How does a small protein grip a surface where greasy side chains lie among charged loops? It has to cover the nonpolar parts while compensating polar groups for the water they give up. That is the problem posed by this site on a glutathione-dependent formaldehyde-activating enzyme domain-containing protein from Hypocreales.

The target sequence: MTTLKPKYKPFPMNLLSQPDNNLQTYTGNCHCGHIQFTVTISPPFPEHQVASCNCSICRRNGYLLIYPLRENVTITKGDGQEGQYRFNRRKATHKFCGRCGSSVFVDFNGQEAKDVIGVNVRLLNGVDLDDLALRFVDGASHPGEYRVD

The starting design, a 71-residue minibinder with three helices: GGEEQARTEEYIRQLEALAERYKEDDFLWMLAYAAISEIRREGYTADQARAMLQALQAYIEFLRRRARRNN

The predicted pose of the binder on its target:
């Protein structure tokens, strides 16, 4: 029996950080360079799995997200100077450059998950965005209100 | 069969308990809800559902231990 499956699926566990020996460090920056950072992940791109989510904020910000542990992300310039956005009484904070508008991080700020940070792959140097291992994530079906007044 | 489905529903109930327990933690709530959705939408076997539940529990415990160290 052939199953019709939309390409957008629930968040898969293989998007979560996993330790191994195949590490790579990438630099990243917003367009104007006011925010600069490094991220270390395993495996390197293009094998590293990247979330492309259809939820309201992800589609608008153009997120291509990875979910490293915070200890593997170092903000080298502009730390504490990011713009911040939260919605729907959620603690997750969307961080962006207030100067050029680039969407940079999702800081989840959960008491139990405070060590996980979302990083927008679009800002990484040396990454071929056309050659990513994309996982299409159905965030639009998650509960929560999104309204425009 | 029916026994297989009953076992899968038990694992789903445990995931629902995780979602309720961590409802104030956006990332963990999302992971629990996504696991439930995956099991239902992809027609997981009971063994696959158990593996998903166990993987999520282990990841949550890993994060909880790190959160305690970093307080």
């Amino acid at each position: 029996m052939t199953t019709l499956k939309p390409k957008y699926k629930p968040f898969p566990m293989n998007l979560l950080s996993q330790p191994d020996n195949n590490l790579q460090t990438y630099t990243g920056n917003c367009h104007c360079g006011h925010i600069q950072f490094t991220v270390t992940i395993s495996p390197p791109f293009p094998e590293h799995q990247v979330a492309s989510c259809n939820c309201s904020i992800c589609r608008r910000n153009g997120y291509l997200l990875i979910y490293p542990l915070r200890e593997n992300v170092t903000i080298t310039k502009g730390d504490g100077q990011e713009g911040q956005y939260r919605f729907n009484r959620r603690k997750a904070t969307h961080k962006f450059c207030g100067r050029c508008g680039s969407s940079v991080f999702v800081d989840f700020n959960g008491q139990e998950a405070k060590d996980v940070i979302g990083v927008n792959v679009r800002l990484l140097n040396g990454v071929d965005l056309d050659d990513l291992a994309l996982r299409f994530v159905d965030g639009a079906s998650h509960p929560g209100e999104y309204r425009v007044d | 069969g029916g026994e297989e489905q009953a076992r899968t529903e038990e694992y789903i109930r445990q995931l629902e308990a995780l979602a309720e327990r961590y409802k104030e933690d956006d990332f963990l709530w999302m992971l629990a809800y996504a696991a439930i959705s995956e099991i239902r939408r992809e027609g997981y076997t009971a063994d696959q559902a158990r593996a998903m539940l166990q993987a999520l529990q282990a990841y949550i415990e890993f994060l909880r231990r790190r959160a305690r160290r970093n307080n």

All structures and effects here come from computer predictions assessed at the interface, not from measurements. Each mutant is made from, and compared with, the baseline, meaning the best binder so far.

What does K23Y do in the loop after the binder's first helix? It is predicted to be helpful, and the mutant becomes the baseline. Lys23 has no lasting partner, whereas Tyr23 hydrogen-bonds through its backbone to target Arg90. Lysine has the same backbone, so the benefit may lie in how the loop sits.

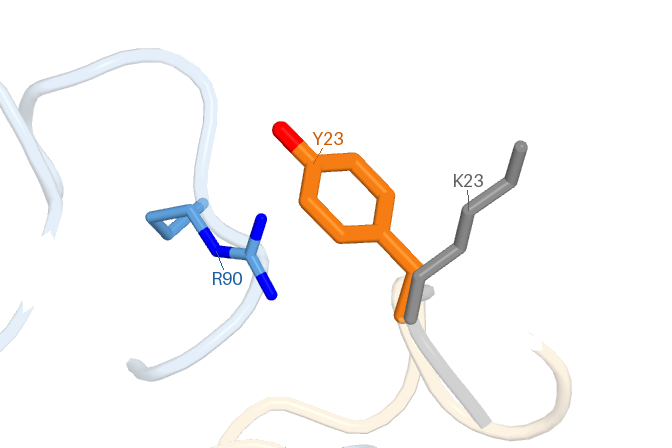
K23Y beside target Arg90, with the old side chain gray, the new one orange and target residues blue. Dashes in these pictures mark polar contacts in a single prediction; a bond that most other predictions lack is treated as absent in the text.

What about D26S, at the start of helix 2? Computed binding goes down. Asp26 forms a salt bridge with target Arg90 and hydrogen-bonds to the backbone of Lys91 and Ala92. Serine keeps the Lys91 bond and adds a backbone link to target Asn109, but these probably cannot replace the charge.

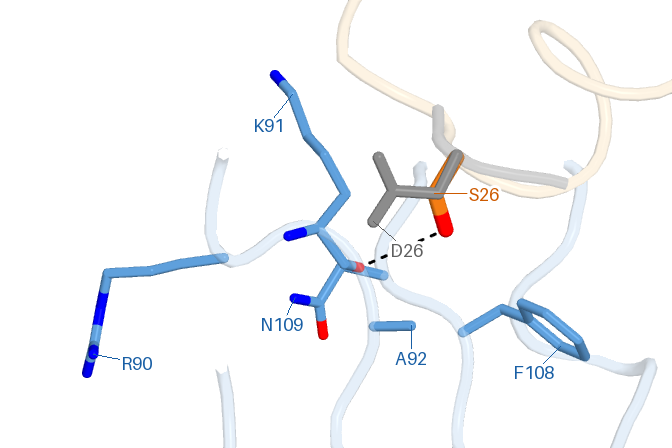
D26S among target Arg90, Lys91, Ala92, Phe108 and Asn109.

How does Y22N+D25P+E38I fare, spanning helix 1, the loop and helix 2? It brings a large predicted loss, with no reliable bound arrangement. In the baseline, Tyr22 rests on target Glu112, Asp25 bonds to the target backbone from Gln111 to Ala113, and Glu38 lies against target Pro10. Any of the mutations could be responsible.

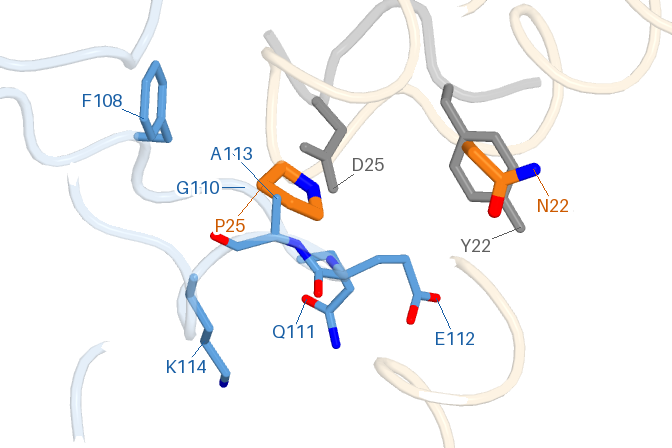
D25P and Y22N overlaid on the baseline pose, near target Gly110, Gln111, Glu112 and Ala113.

What happens with D26E+R66Q+N70E, which alters helix 2 and the tail? Computed binding goes up, and all three mutations join the baseline. The longer Glu26 pairs with target Arg89 instead of Arg90 and meets Phe108, also bonding to it backbone to backbone. Gln66 gives up arginine's salt bridge to target Glu71, and Glu70 finds no stable partner. Glu26 is a plausible source of the gain, but it is not tested alone.

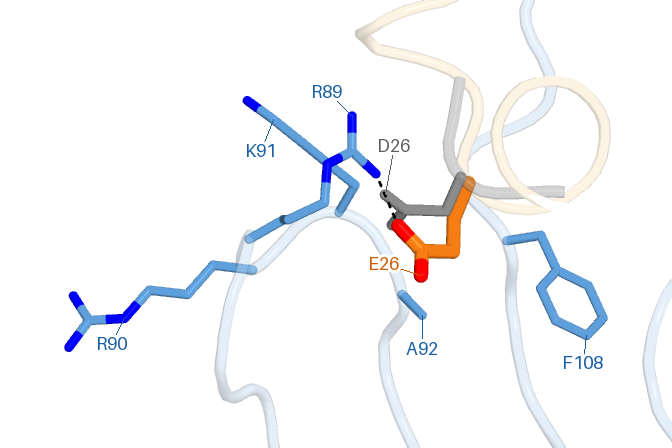
D26E with target Arg89, Arg90, Lys91, Ala92 and Phe108.

Where does E26W+R41M+R69D lead? It is predicted to be very harmful. In helix 2, Trp26 loses the salt bridge to target Arg89, while Met41 still touches target Pro10 but drops the links to Asp138 and the Tyr8 backbone. Binder position 69 stays unengaged. The binder shifts, perhaps because both ends of the helix lose polar anchors.

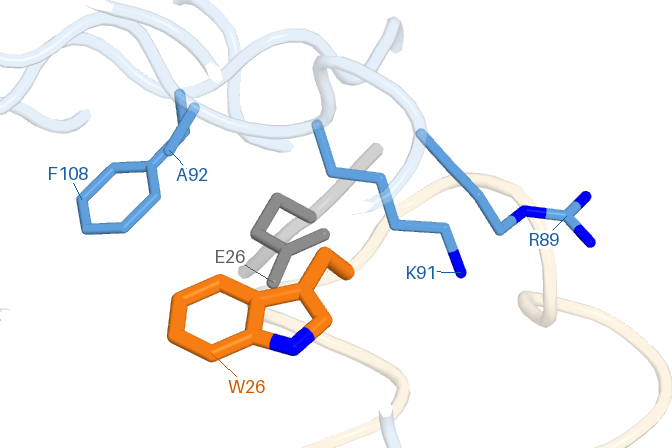
E26W near target Arg89, Lys91, Ala92 and Phe108.

And E26L by itself? This mutant is predicted to bind more weakly. Leucine touches target Arg90 and Phe108, but the Arg89 salt bridge and the backbone bond to Phe108 vanish as the binder moves. Together with the serine result, this suggests that the target's basic loop prefers an acid.

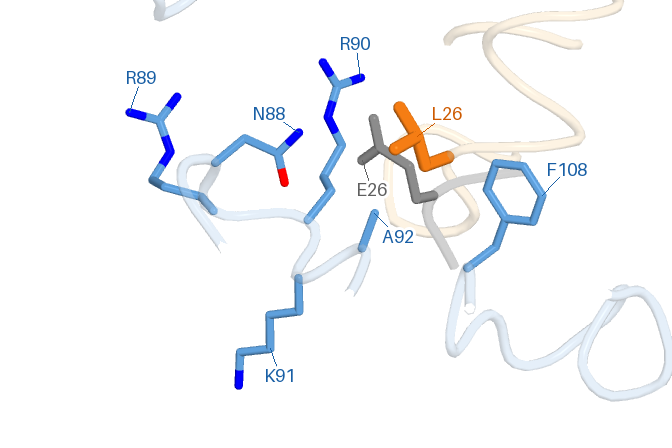
E26L beside target Arg89, Arg90 and Phe108.

What does L63F do in helix 3? Computed binding falls sharply. Leu63 lies against target Glu112 and Lys114, its backbone bonded to those of Ala113 and Lys114. Phenylalanine touches target Leu69 and Lys114 without those bonds, so its ring may hold the backbones apart.

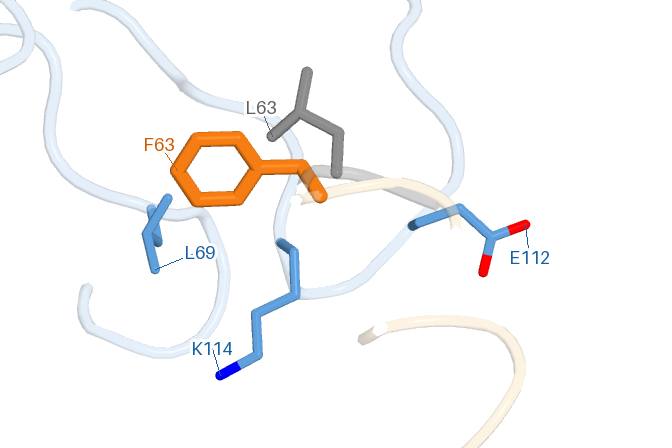
L63F with target Leu69, Glu112 and Lys114.

Does E38L, in helix 2, make a difference? The predicted loss is large, and the binder cannot be placed with confidence. Glu38 merely leans on target Pro10, so its contacts do not explain the result.

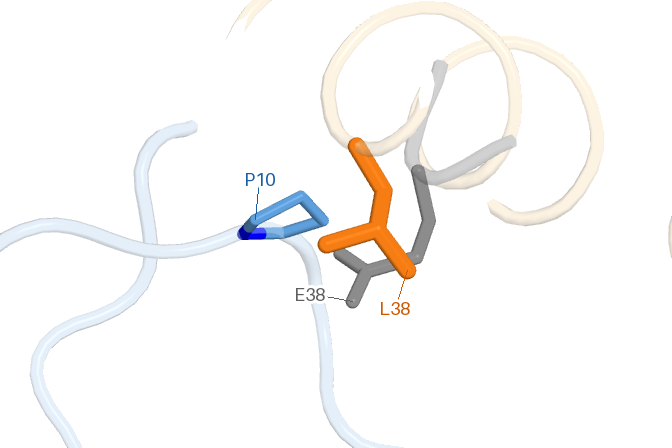
E38L next to target Pro10.

How about F27Y, which adds a hydroxyl early in helix 2? It is predicted to bind much more weakly. Phe27 nestles among target Phe11, Leu16, Tyr67, Phe108 and Val116, and tyrosine loses touch with Phe11 and Leu16. This largely nonpolar pocket probably has neither room nor a good partner for the hydroxyl.

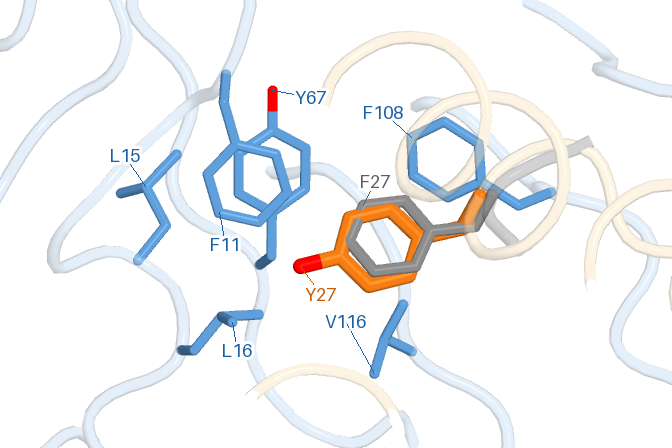
F27Y amid target Phe11, Leu16, Tyr67, Phe108 and Val116.

What follows from L63I, an exchange of isomers? The result is a predicted loss. Isoleucine still meets target Glu112 and Lys114 but, like phenylalanine, forfeits the backbone hydrogen bonds. Leucine's particular shape seems to let the two chains align.

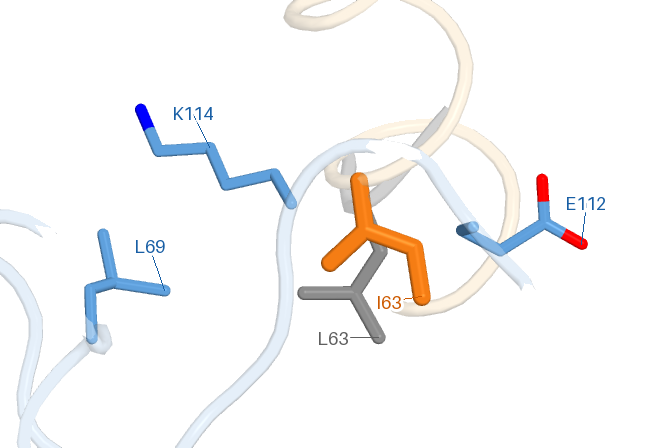
L63I with target Leu69, Glu112 and Lys114.

How does the binder respond to E24K+D25Q+F62H, in the first loop and helix 3? Computed binding drops steeply, and no dependable pose emerges. Baseline Glu24 pairs with target Lys91, Asp25 bonds to the backbone of target Gln111, and Phe62 covers target Leu69. Lysine facing lysine could repel, though the mutations' effects cannot be separated.

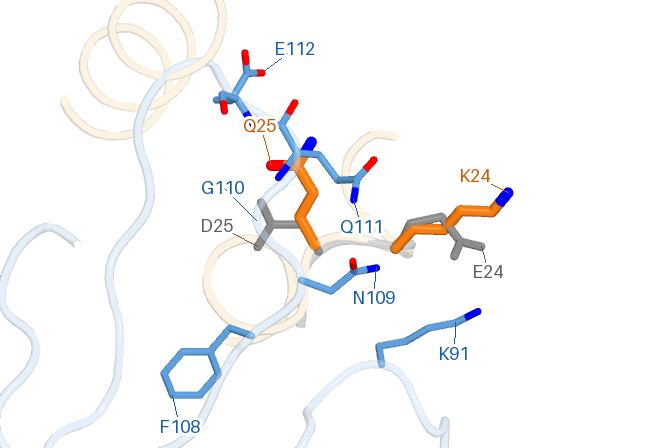
E24K and D25Q overlaid on the baseline pose, near target Lys91, Asn109 and Gln111.

What of L28F+R64G+Q66N, in helix 2, helix 3 and the tail? The set is predicted to be very harmful, leaving the binder's placement uncertain. Leu28 and Gln66 only graze the target, but Arg64 forms a salt bridge with target Glu112. Glycine cannot do that and may loosen the helix, although the other mutations may share the blame.

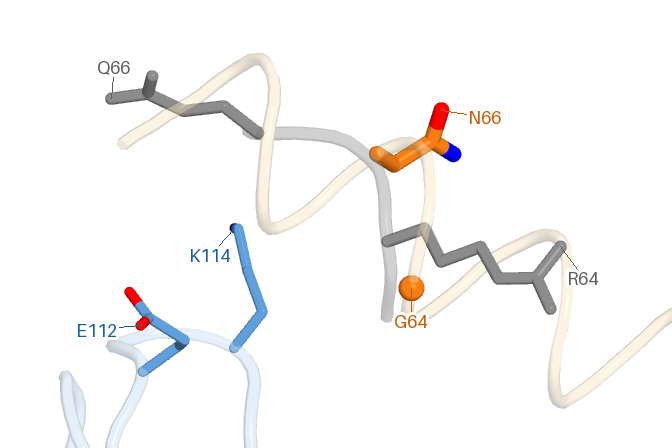
R64G and Q66N near target Glu112 and Lys114.

What comes of Y23E+L31M+Y33H, in the first loop and helix 2? It is predicted to be harmless but no clear help, so the baseline stays. Glu23 keeps tyrosine's backbone bond, now made to target Arg89. Met31 adds target Met13 to leucine's partners, Phe11 and Leu16, while His33 holds target Pro143 but loses His142. Either these positions are tolerant or their changes cancel.

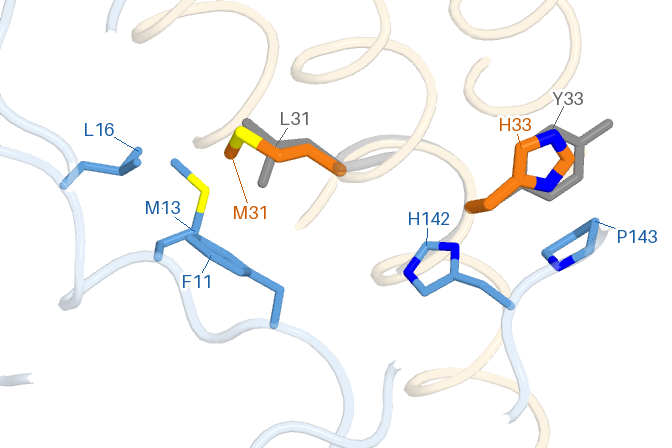
L31M and Y33H with target Phe11, Met13, Leu16, His142 and Pro143.

And how does Y23E+E24D+W29H compare? Computed binding is about level, and the mutant is not kept. Glu23 again bonds to target Arg89, and the shorter Asp24 preserves the salt bridge to target Lys91 and the bond to Asn109. In helix 2, His29 retains target Arg89 but lets go of His142 and Pro143. The loop's surviving polar links may explain the tolerance.

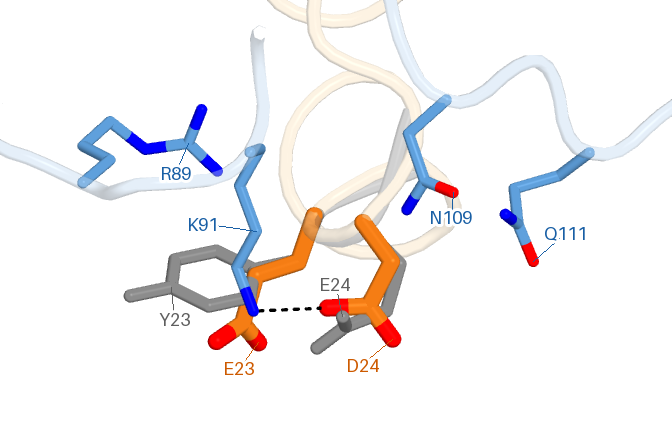
E24D and Y23E beside target Arg89, Lys91, Asn109 and Gln111.

What is the effect of Y23E+A34K+Y59N? It gives a large predicted loss, even though Glu23 forms a salt bridge with target Arg89. Lys34 puts a long, charged chain where alanine meets target Phe11, and Asn59 replaces a helix 3 ring beside target Leu16, bonding to the backbone of Met13. The pose changes. Since Y23E is tolerated in other company, the polar newcomers on this greasy patch are likelier causes.

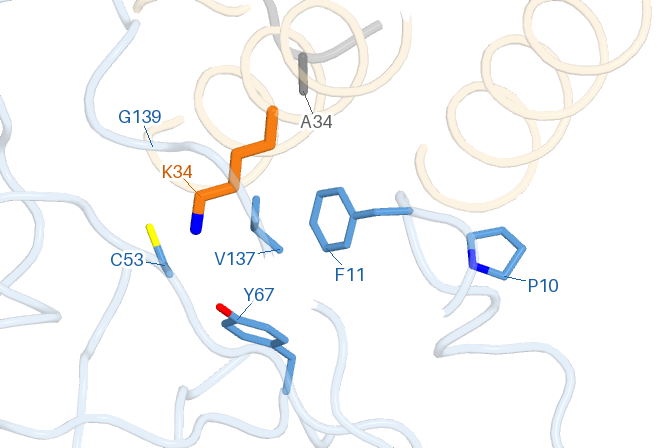
A34K near target Pro10, Phe11 and Val137.

How does the first loop take E24P? Computed binding goes far down. Proline only brushes the target, losing the salt bridge to its Lys91 and the backbone bond to its Asn109, and binder Tyr23 detaches from target Arg89. Rigid, uncharged and lacking an amide hydrogen, proline probably reshapes the loop.

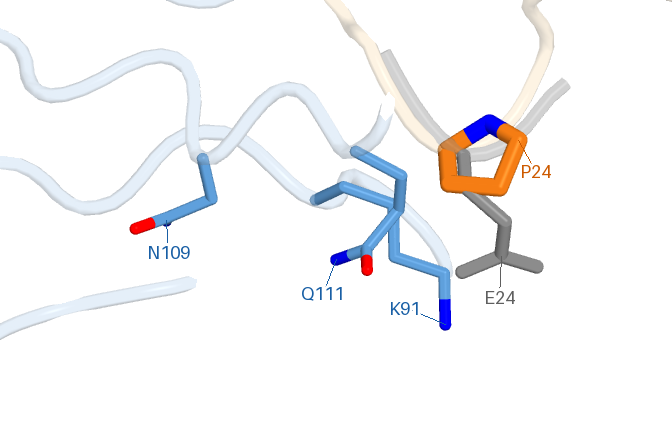
E24P with target Lys91, Asn109 and Gln111.

What does Y22F+E24L+R65A bring? This mutant is predicted to bind far more weakly. Phe22 still rests on target Glu112 but lacks the hydroxyl to bond with it, Leu24 cannot pair with target Lys91, and Ala65 in the tail loses a backbone bond to target Lys114. The polar losses may add up.

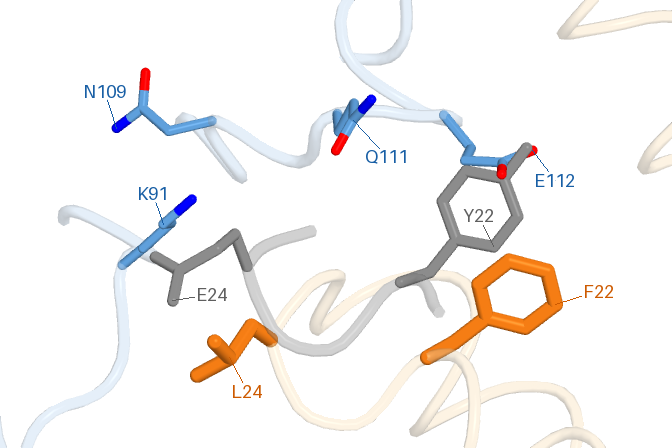
E24L and Y22F beside target Lys91, Asn109, Gln111 and Glu112.

How does Y23N+Y33F+R64L turn out? The predicted loss is severe, with no trustworthy pose to inspect. In the baseline, Tyr23 meets target Arg89 and Lys91, and Tyr33 meets target His142 and Pro143. Both binder positions accept other changes, so suspicion falls, without proof, on removing Arg64's salt bridge to target Glu112.

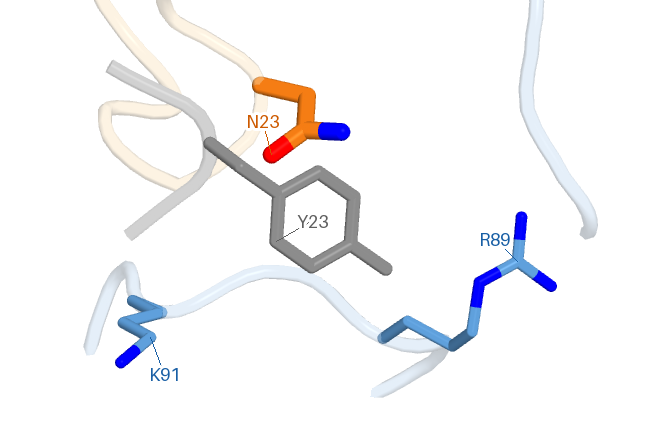
Y23N near target Arg89 and Lys91.

What about E26W+Y59F+R65E? It is predicted to be very harmful. Trp26 again lacks the salt bridge to target Arg89, Glu65 loses the bond to target Lys114, and the binder shifts, although Phe59 keeps target Leu16 and adds Met13. This fits a need for an acid at binder position 26 without isolating it.

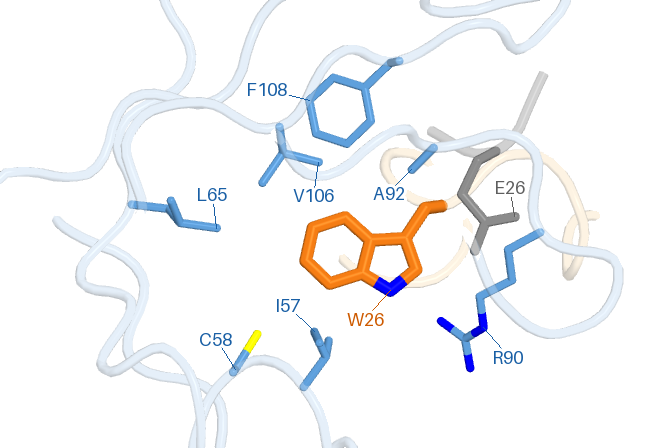
E26W with target Arg90, Ala92 and Phe108.

The best design overall carries K23Y+D26E+R66Q+N70E and is predicted to bind much more tightly than the start, with a confidently modelled interface.

Its sequence: GGEEQARTEEYIRQLEALAERYYEDEFLWMLAYAAISEIRREGYTADQARAMLQALQAYIEFLRRQARREN

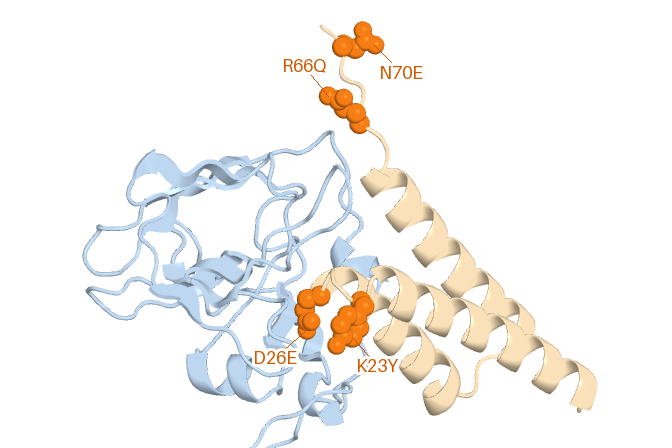
The final complex, with the target pale blue, the binder pale orange and side chains that differ from the start as orange spheres.

So what does this target want? The predictions favor a nonpolar center, with binder Phe27 in the pocket around target Tyr67 and Phe108, and binder Met30, Leu31, a small Ala34 and Tyr59 covering target Phe11 and Leu16. Around it, they favor acids at binder positions 24 and 26, facing target Lys91 and Arg89, and leucine at 63, where the backbones meet. They also favor keeping binder Glu38, for unclear reasons, and tyrosine over lysine at 23. Binder Tyr22, Asp25, Arg41, Arg64 and Arg65 supply polar links that look valuable, though the evidence comes only from combined mutations.

Binder positions 23, 29, 31 and 33 appear to allow some variation. The predictions argue against a hydroxyl on the ring at 27, proline at 24, an aromatic or beta-branched residue at 63, and trading the charged residues around the center for greasy ones.